# Reading an antibody's grip on a CARD domain, one substitution at a time

The target is a CARD domain-containing protein from Percomorphaceae, a large group of spiny-finned fishes. CARD domains are small helical modules best known for assembling signaling complexes in cell death and inflammation. The binder is an antibody Fv, a heavy-chain and a light-chain variable domain, and each chain is numbered sequentially.

Target: MLFSVRSQFVDAVSDPVLNKMLDQLLQQDIINDEEKDSVATKTKADKARTLIDMVRKKGARASSDVIKLIRKLDVHLSEKLHLS

Starting binder: VH: QVQLQQSGPELVRPGASVKISCKASGYTLTAFSMNWVKQRPGQGLEWIGWILPYNDKTKYNEKFKGKATLTVDKSSSTAFMQLSSLTSEDSAVYFCATGRIRGKAYWGQGTTVTVSS VL: DIVMTQAAFSNPVTLGTSASISCRSSKSLLEDGGINLLYWYLQRPGQSPQLLIYRASNRASGVPDRFSGSGSGTDFALRISRVEAEDVGVYYCGQSLQGTRTFGTGTKLELK

Computed backbone of the complex, before any changes:
């Protein structure tokens, strides 16, 4: 569950990975244009917090999709968060 | 089924304020953005702004800053738009509309505001 | 601000034939992730607007496949094959680049 890894995700994720996640989430219609805009203009830590919190409010399916993206986009982060 | 139900028509005097409601059902209000759109009689669509219900962040069309205020009440699953200092230029139909939800966007039925002296 | 340009009227069309509606933006709508943030809406007489196409070419859920969107950057089109009576109304393009929205002025589709 994304809540349990929130702090570690915020600390460890890179800005390039966050930007790729946002692009993919928009492409997959998991977030919309204004939602992406509200996250993309923030500093790295705030961007990561806002993304996680927004996705959690969308429900379990959206949270699962984000976990899949982390596994795909950043193997080291996925291992650190124990997202096997 | 997703539905946005707006409050009924408003007849108001110049200088007053009005608050339009948009009740969401069939989805979780905090999961998606909510937009507001103005349409004057016989005219096109004009975006007012959006709100993200989960954190109350807003963005406004510059034309409507100071005119419109967007809020949500999470406990009633209702979004609101308040229009202040009404003039005849504010006479229009106002719509709420979701951001996309699973490849679809939903619109309220519209609320007619008539500003008359 | 990004200006969205549409002609006010389409050429009148015969039922069962094709129509095409153009939209031009004053600025490229292709964002850094390679997605065109261009949308098409239909407003039938007396009704609320309805999303038809999102991100230039994706049909919204429940929209018939006779509606299709194309274009990139600054030039976009909506094509309606086999026009039906229920397609009469005003078609708006809209953009959402940088979190703000603007609509074109609308193109009215009329039957002959």
């Amino acid at each position: 569950m994304l809540f349990s890894v929130r702090s570690q995700f915020v600390d460890a994720v890179s800005d390039p990975v966050l930007n790729k996640m946002l692009d993919q989430l928009l492409q997959q219609d998991i977030i919309n244009d204004e939602e992406k805009d509200s996250v993309a203009t923030k500093t790295k830590a705030d961007k990561a917090r806002t993304l996680i919190d927004m996705v959690r409010k969308k429900g379990a399916r959206a949270s699962s999709d984000v976990i899949k993206l982390i596994r795909k986009l950043d193997v080291h982060l996925s291992e650190k968060l124990h997202l096997s | 089924q997703v539905q946005l139900q707006q409050s009924g028509p408003e007849l108001v005097r110049p200088g007053a304020s009005v608050k339009i409601s948009c009740k969401a059902s069939g989805y979780t209000l905090t999961a998606f953005s909510m937009n507001w759109v103005k349409q004057r009689p016989g005219q096109g669509l004009e975006w007012i702004g959006w709100i993200l219900p989960y954190n109350d962040k807003t963005k406004y069309n510059e034309k409507f800053k100071g005119k419109a205020t967007l809020t949500v009440d999470k406990s009633s699953s209702t979004a609101f738009m308040q229009l202040s200092s009404l003039t005849s230029e504010d006479s229009a139909v106002y719509f709420c509309a979701t951001g996309r939800i699973r490849g679809k966007a939903y619109w309220g039925q519209g609320t007619t505001v008539t500003v008359s002296s | 601000d990004i200006v969205m340009t549409q002609a006010a009227f389409s050429n009148p069309v015969t039922l069962g034939t094709s129509a095409s509606i153009s939209c031009r933006s004053s600025k490229s709508l292709l964002e850094d992730g390679g997605i065109n943030l261009l949308y098409w809406y239909l407003q039938r007489p007396g009704q609320s607007p309805q999303l038809l196409i999102y991100r230039a070419s994706n049909r919204a859920s429940g929209v018939p496949d006779r509606f299709s969107g194309s274009g990139s950057g600054t030039d976009f089109a909506l094509r309606i094959s086999r026009v039906e009576a229920e397609d009469v109304g005003v078609y708006y393009c809209g953009q959402s680049l940088q979190g703000t929205r603007t609509f074109g002025t609308g193109t009215k589709l009329e039957l002959k």

The site spans several helices and the loops beside them. One part is acidic, with Asp29, Asp33, Glu34, Glu35 and Asp37. Basic residues lie nearby: Lys36, Lys42, Lys57, Lys58 and Arg61. The target's Leu26, Ile31 and Met54 add greasy surface. In the starting model, the heavy chain covers much of both the acidic and the basic regions, while the light chain reaches Leu26, Gln27 and the acidic residues.

Structures and binding effects alike are computed estimates that no experiment has tested. Each mutant below is compared with the template, meaning the best design so far.

## 1. Heavy-chain position 101

Q: Would you be so kind as to tell me whether the heavy-chain p.Ile101Leu mutant binds the target more tightly or more loosely than the template?

A: More tightly, the model predicts, so Leu101 joins the template. This CDR-H3 residue has no steady target contact as Ile, but as Leu it packs on the target's Ile30. Both side chains are greasy, so the new contact plausibly helps. Nearby, heavy-chain Thr30 and Arg102 gain hydrogen bonds to the target's Lys57 and Asp29.

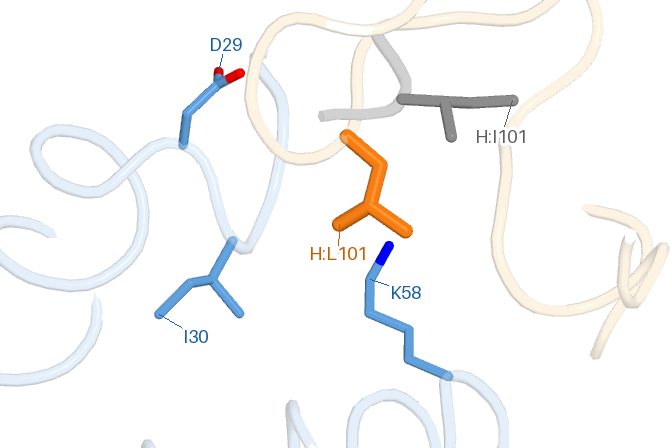
Heavy-chain p.Ile101Leu near the target's Asp29, Ile30 and Lys58, with the old side chain gray, the new one orange and target residues blue. Only one of the repeated predictions is pictured each time, with dashes for its possible hydrogen bonds; some don't hold up in repeat predictions, and the text doesn't count them.

## 2. Heavy-chain positions 31 and 102

Q: So if I introduce heavy-chain p.Ala31Val/p.Arg102Gly, does binding go down?

A: Yes, it is predicted to drop sharply, and the template stays. In the template, CDR-H1 Ala31 sits against the target's Lys58 and bonds to it through its backbone. CDR-H3 Arg102 forms a salt bridge with Asp65 and backbone hydrogen bonds to Asp29. Gly cannot supply that charge, a likely part of the loss, but the mutant has no reliable modeled pose and the two substitutions are not separated.

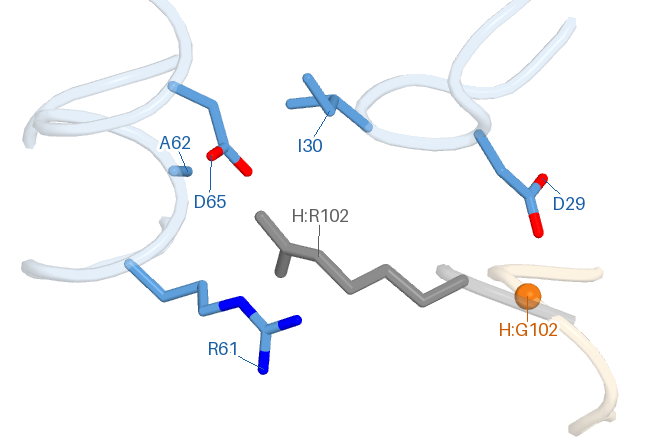
Heavy-chain p.Arg102Gly, with the target's Asp29, Ile30, Arg61, Ala62 and Asp65.

## 3. Heavy-chain positions 54 and 103

Q: If the binder carried heavy-chain p.Tyr54Val/p.Gly103Tyr, would its binding to the target get stronger?

A: No, it is expected to weaken greatly, so neither substitution is kept. CDR-H2 Tyr54 packs on the target's Met54 and Lys57, while CDR-H3 Gly103 offers a backbone hydrogen bond to Asp29. Val is smaller than Tyr, and Tyr is far bulkier than Gly, so either change could disturb the fit. The model gives no trustworthy placement for the pair.

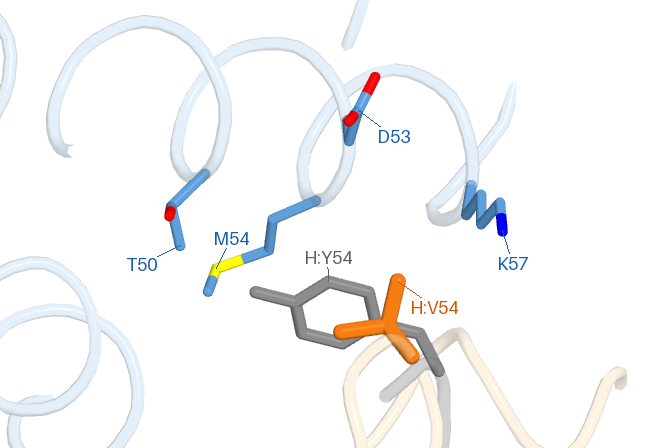
Heavy-chain p.Tyr54Val beside the target's Thr50, Asp53, Met54 and Lys57.

## 4. Light-chain position 54

Q: Does light-chain p.Tyr54Thr sacrifice binding strength?

A: Yes, some strength is predicted to be lost, and the template keeps its Tyr. This framework residue packs on the target's Asp29; Thr makes no steady contact there, probably because it is smaller. Heavy-chain contacts from Thr30, Leu101 and Arg102 also disappear, although light-chain Tyr39 gains packing on Asp33.

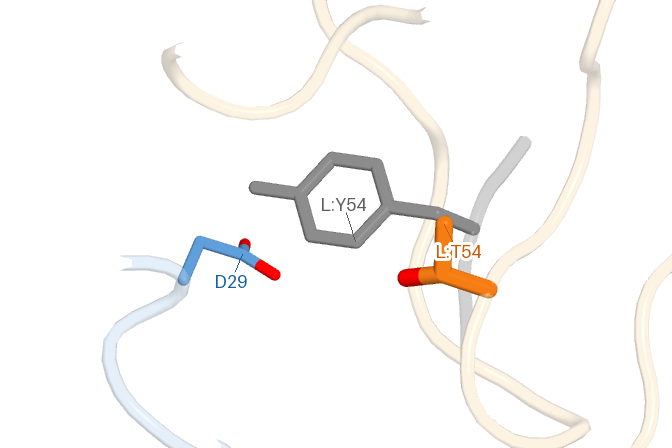
Light-chain p.Tyr54Thr facing the target's Asp29.

## 5. Heavy-chain positions 31 and 32

Q: Would the heavy-chain p.Ala31His/p.Phe32Tyr mutant bind more tightly or more loosely than the template, if you would be so kind?

A: Much more loosely, by prediction, so the template is unchanged. Both residues are in CDR-H1. Ala31 packs on the target's Lys58 and bonds to it through its backbone, whereas Phe32 only grazes Glu35. His is much larger than Ala and may not fit, but the mutant's pose is unreliable and the pair cannot be untangled.

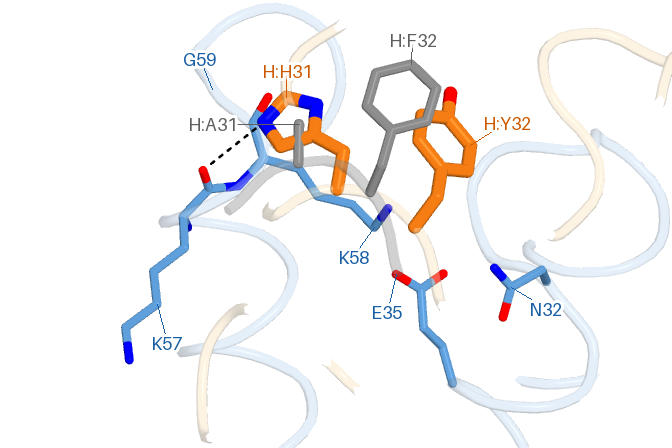
Heavy-chain p.Ala31His/p.Phe32Tyr near the target's Asn32, Glu35, Lys57, Lys58 and Gly59.

## 6. Heavy-chain position 100

Q: So if I introduce heavy-chain p.Arg100Gln, does binding go down?

A: Yes, a large drop is predicted, and Arg100 remains. In the template, this CDR-H3 residue forms salt bridges with the target's Asp29 and Asp33. Gln keeps only a hydrogen bond to Asp29. The lost positive charge, facing two acids, is the likeliest reason; new packing by heavy-chain Leu101 on Ile31 and Asn32 does not compensate.

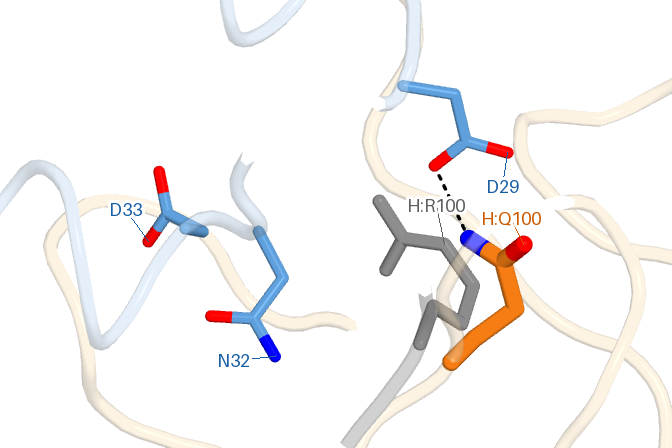
Heavy-chain p.Arg100Gln with the target's Asp29, Asn32 and Asp33.

## 7. Heavy-chain position 57

Q: If the binder carried heavy-chain p.Lys57Tyr, would its binding get stronger?

A: No, it would weaken instead, according to the model, so Lys57 stays. This CDR-H2 residue packs on the target's Ser38 but sits near Lys42, a like charge. Tyr keeps the packing and removes the repulsion, so the local contacts do not explain the loss. Contacts from heavy-chain Thr30, Leu101 and Arg102 vanish, which may contribute.

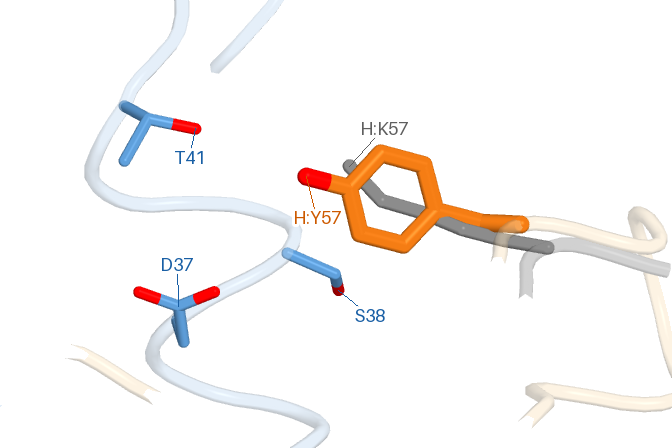
Heavy-chain p.Lys57Tyr next to the target's Asp37, Ser38 and Thr41.

## 8. Heavy-chain position 103 and light-chain position 39

Q: Does heavy-chain p.Gly103Arg/light-chain p.Tyr39Leu sacrifice binding strength?

A: Yes, a great deal is predicted to go, and the template is retained. CDR-H3 Gly103 makes a backbone hydrogen bond to the target's Asp29, and CDR-L1 Tyr39 hydrogen-bonds to Asp33. Arg is far larger than Gly, and Leu cannot make Tyr's hydrogen bond. Either could matter; without a dependable pose, the share of each is unknown.

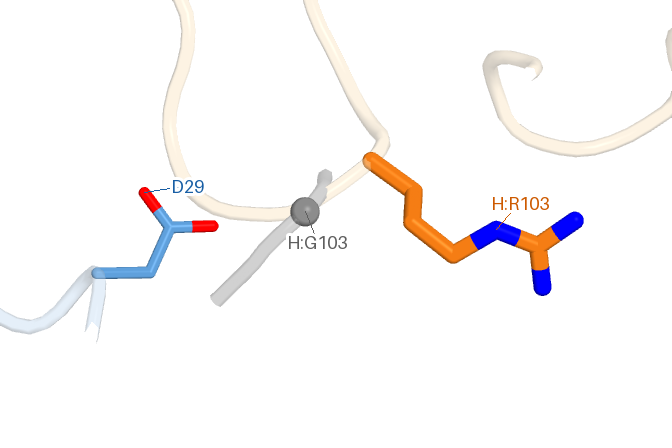
Heavy-chain p.Gly103Arg close to the target's Asp29.

## 9. Heavy-chain position 54 again

Q: Would you kindly tell me whether the heavy-chain p.Tyr54Ser mutant binds more tightly or more loosely than the template?

A: Far more loosely, in the model's estimate, so Tyr54 is kept. Here the position is tested alone. Tyr packs on the target's Met54 and Lys57; Ser is small and polar, and probably cannot fill that space. The mutant's pose is too uncertain to show what replaces the contact.

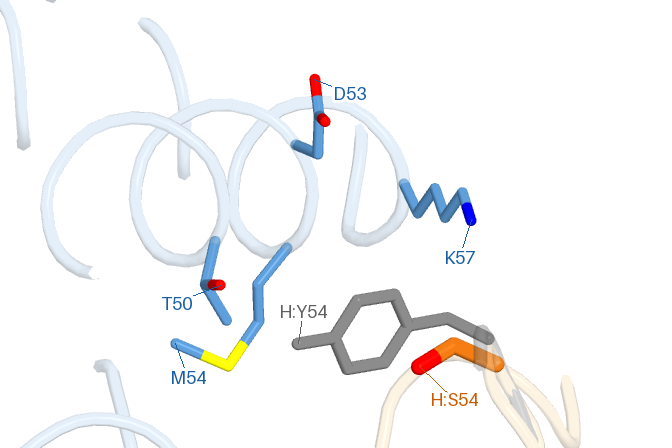
Heavy-chain p.Tyr54Ser among the target's Thr50, Asp53, Met54 and Lys57.

## 10. Light-chain positions 37 and 99

Q: So if I introduce light-chain p.Leu37Gly/p.Gly99Tyr, does binding go down?

A: Yes, steeply, by prediction, and neither substitution enters the template. CDR-L1 Leu37 lightly touches the target's Leu26 and Asp33, and CDR-L3 Gly99 lies at the edge of Asp33, Glu34 and Asp37. One substitution removes a greasy side chain and the other adds a bulky ring, so a disturbed fit is plausible. The model settles on no clear pose, and blame cannot be divided.

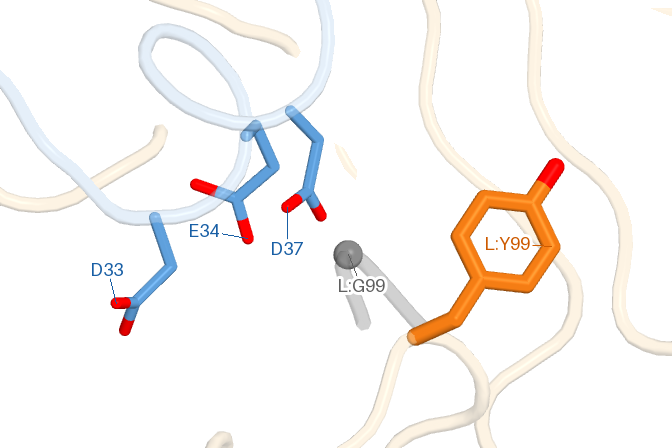
Light-chain p.Gly99Tyr by the target's Asp33, Glu34 and Asp37.

## 11. Heavy-chain positions 31 and 101

Q: If the binder carried heavy-chain p.Ala31Gly/p.Leu101Ile, would its binding get stronger?

A: No, it is predicted to weaken, so Ala31 and Leu101 both stay. Gly31 keeps the backbone hydrogen bond to the target's Lys58 but loses Ala's packing there. Ile101 loses Leu's contact with Ile30. The second substitution simply reverses the first trial's gain, so it may account for the drop; the effect of Gly31 remains unclear.

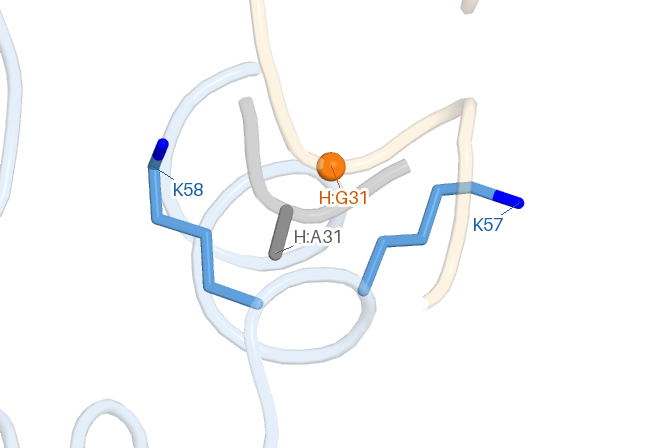
Heavy-chain p.Ala31Gly beside the target's Lys57 and Lys58.

## 12. Heavy-chain positions 35 and 102

Q: Does heavy-chain p.Asn35Gln/p.Arg102Lys sacrifice binding strength?

A: Yes, severely, the prediction says, and the template holds. CDR-H1 Asn35 hydrogen-bonds to the target's Glu34, while Arg102 pairs with Asp65 and bonds to Asp29 through its backbone. Lys preserves the positive charge, so charge loss cannot be the reason here. Gln's extra length may disturb the Glu34 contact, but there is no reliable pose and neither substitution is isolated.

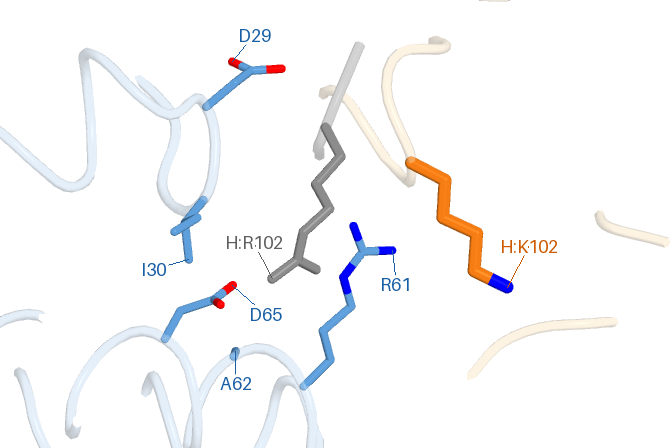
Heavy-chain p.Arg102Lys laid onto the earlier design's pose, with the target's Asp29, Ile30, Arg61, Ala62 and Asp65.

## 13. Heavy-chain position 32 and light-chain position 35

Q: Would the heavy-chain p.Phe32Val/light-chain p.Ile35Leu mutant bind more tightly or more loosely than the template, if I may ask?

A: Much more tightly, by prediction, and both substitutions join the template. CDR-H1 Val32 only skims the target's Asn32, Glu35 and Lys58, much as Phe32 skimmed Glu35. CDR-L1 Leu35 packs on Leu26 and Gln27, just as Ile did. Contacts shift elsewhere, with some gained and some lost, but none explains so large a gain, and the credit cannot be split.

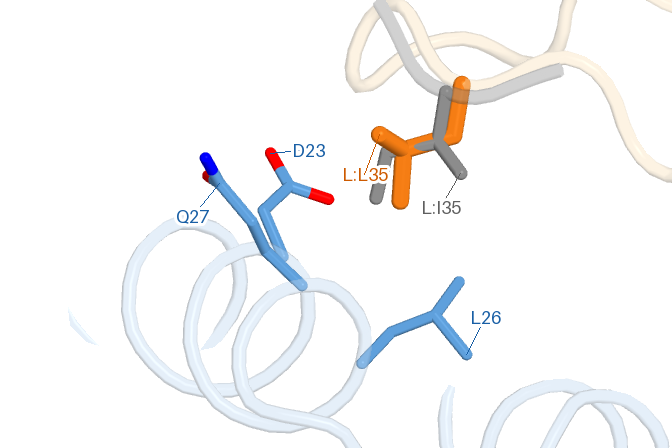
Light-chain p.Ile35Leu against the target's Asp23, Leu26 and Gln27.

## 14. Heavy-chain positions 54 and 57

Q: So if I introduce heavy-chain p.Tyr54Phe/p.Lys57Asp, does binding go down?

A: No, it is predicted to go up, and both substitutions are carried forward. Phe54 keeps Tyr's packing on the target's Asp53, Met54 and Lys57. At position 57, Lys sits near the target's Lys42, whereas Asp forms a salt bridge with it and hydrogen-bonds to Ser38. Turning repulsion into attraction is a plausible source of the gain, though the pair was not tested separately.

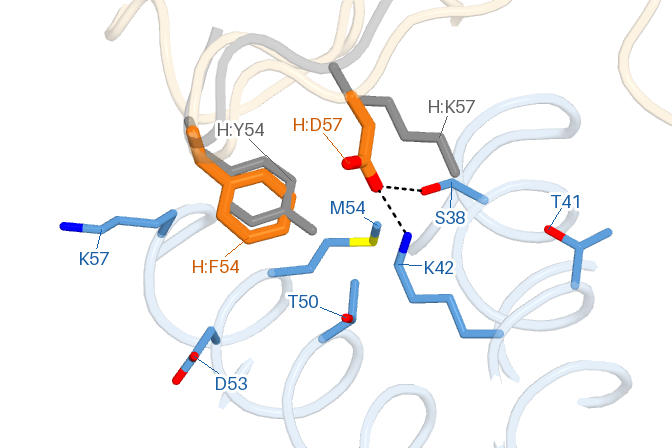
Heavy-chain p.Tyr54Phe/p.Lys57Asp around the target's Ser38, Thr41, Lys42, Thr50, Asp53, Met54 and Lys57.

## 15. Light-chain positions 39 and 96

Q: If the binder carried light-chain p.Tyr39Ile/p.Ser96Gly, would its binding get stronger?

A: No, binding is expected to stay about the same, so the template is not replaced. CDR-L1 Tyr39 and CDR-L3 Ser96 both hydrogen-bond to the target's Asp33 and pack on it; Ile and Gly barely reach it. Those polar contacts therefore seem to add little net strength in this setting.

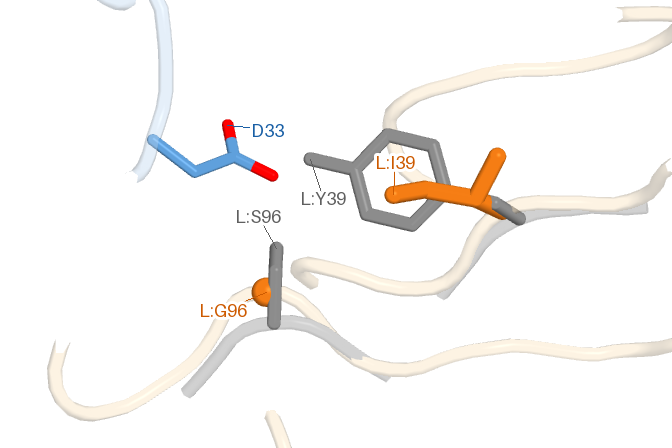
Light-chain p.Tyr39Ile/p.Ser96Gly at the target's Asp33.

## 16. Light-chain position 33

Q: Does light-chain p.Gly33Ser sacrifice binding strength?

A: No, strength is predicted to be preserved, but without a gain the template stays as it is. CDR-L1 Gly33 hardly meets the target's Asp23, while Ser packs on it. Light-chain Leu37 loses its packing on Asp33, which may offset the new contact.

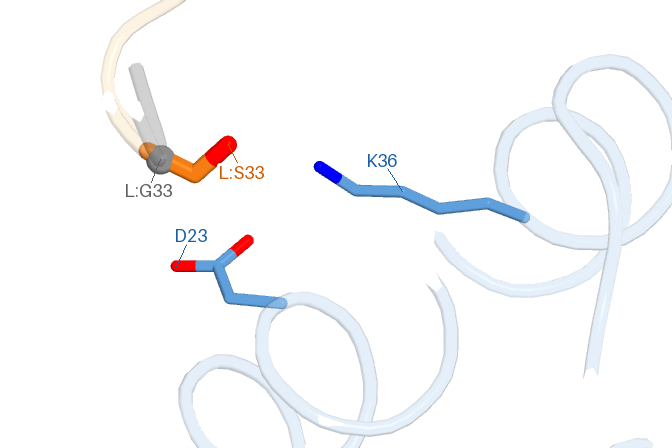
Light-chain p.Gly33Ser near the target's Asp23 and Lys36.

## 17. Heavy-chain position 54 once more

Q: Would you be so kind as to tell me whether the heavy-chain p.Phe54Met mutant binds more tightly or more loosely than the template?

A: Neither; it is predicted to bind about as well, and Phe54 stays. Met packs on the same target residues, Asp53, Met54 and Lys57. Both side chains are large and nonpolar, which probably matters more here than an aromatic ring.

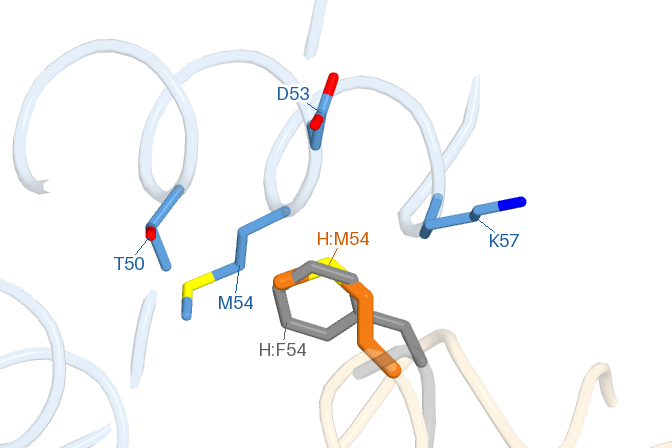
Heavy-chain p.Phe54Met with the target's Thr50, Asp53, Met54 and Lys57.

## The final design

The overall best is the template left by trial 14. It carries heavy-chain p.Phe32Val/p.Tyr54Phe/p.Lys57Asp/p.Ile101Leu and light-chain p.Ile35Leu, and is predicted to bind far more strongly than the starting design.

Final binder: VH: QVQLQQSGPELVRPGASVKISCKASGYTLTAVSMNWVKQRPGQGLEWIGWILPFNDDTKYNEKFKGKATLTVDKSSSTAFMQLSSLTSEDSAVYFCATGRLRGKAYWGQGTTVTVSS VL: DIVMTQAAFSNPVTLGTSASISCRSSKSLLEDGGLNLLYWYLQRPGQSPQLLIYRASNRASGVPDRFSGSGSGTDFALRISRVEAEDVGVYYCGQSLQGTRTFGTGTKLELK

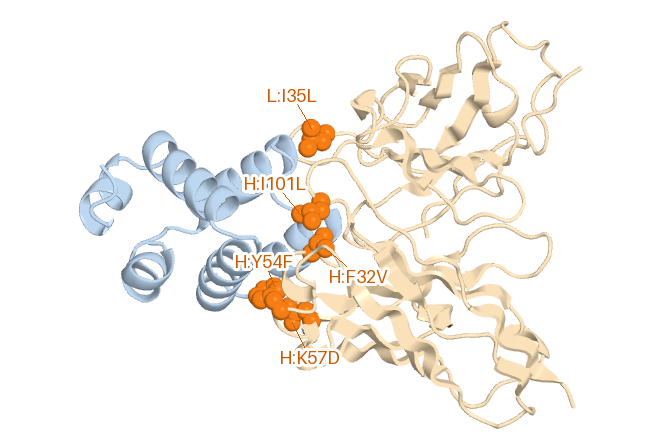
The whole final complex, with the target pale blue, the binder pale orange and the side chains that differ from the start as orange spheres.

## What this target wants from a binder

The predictions favor a positive charge at heavy-chain position 100, facing the target's Asp29 and Asp33. They also favor a large, nonpolar side chain at heavy-chain position 54, against Met54 and Lys57: Phe and Met are predicted to serve equally well, while small, polar Ser fails badly. At heavy-chain position 57, an acid suits the target's Lys42, though its gain came alongside Phe54. Light-chain Tyr54 is worth keeping against Asp29, and Leu is favored over Ile at heavy-chain position 101.

Other lessons are less certain. Replacing heavy-chain Arg102 or Gly103 always accompanied a large predicted loss, but always with a second substitution. Heavy-chain Ala31 is best left alone for the same reason. Val32 in the heavy chain and Leu35 in the light chain are favored as a pair, for reasons the contacts do not reveal. Light-chain positions 33, 39 and 96 look more tolerant, although 39 and 96 were tested together.

The main things to avoid are losing the charge at heavy-chain position 100, shrinking the side chain at heavy-chain position 54, and placing a positive charge beside the target's Lys42.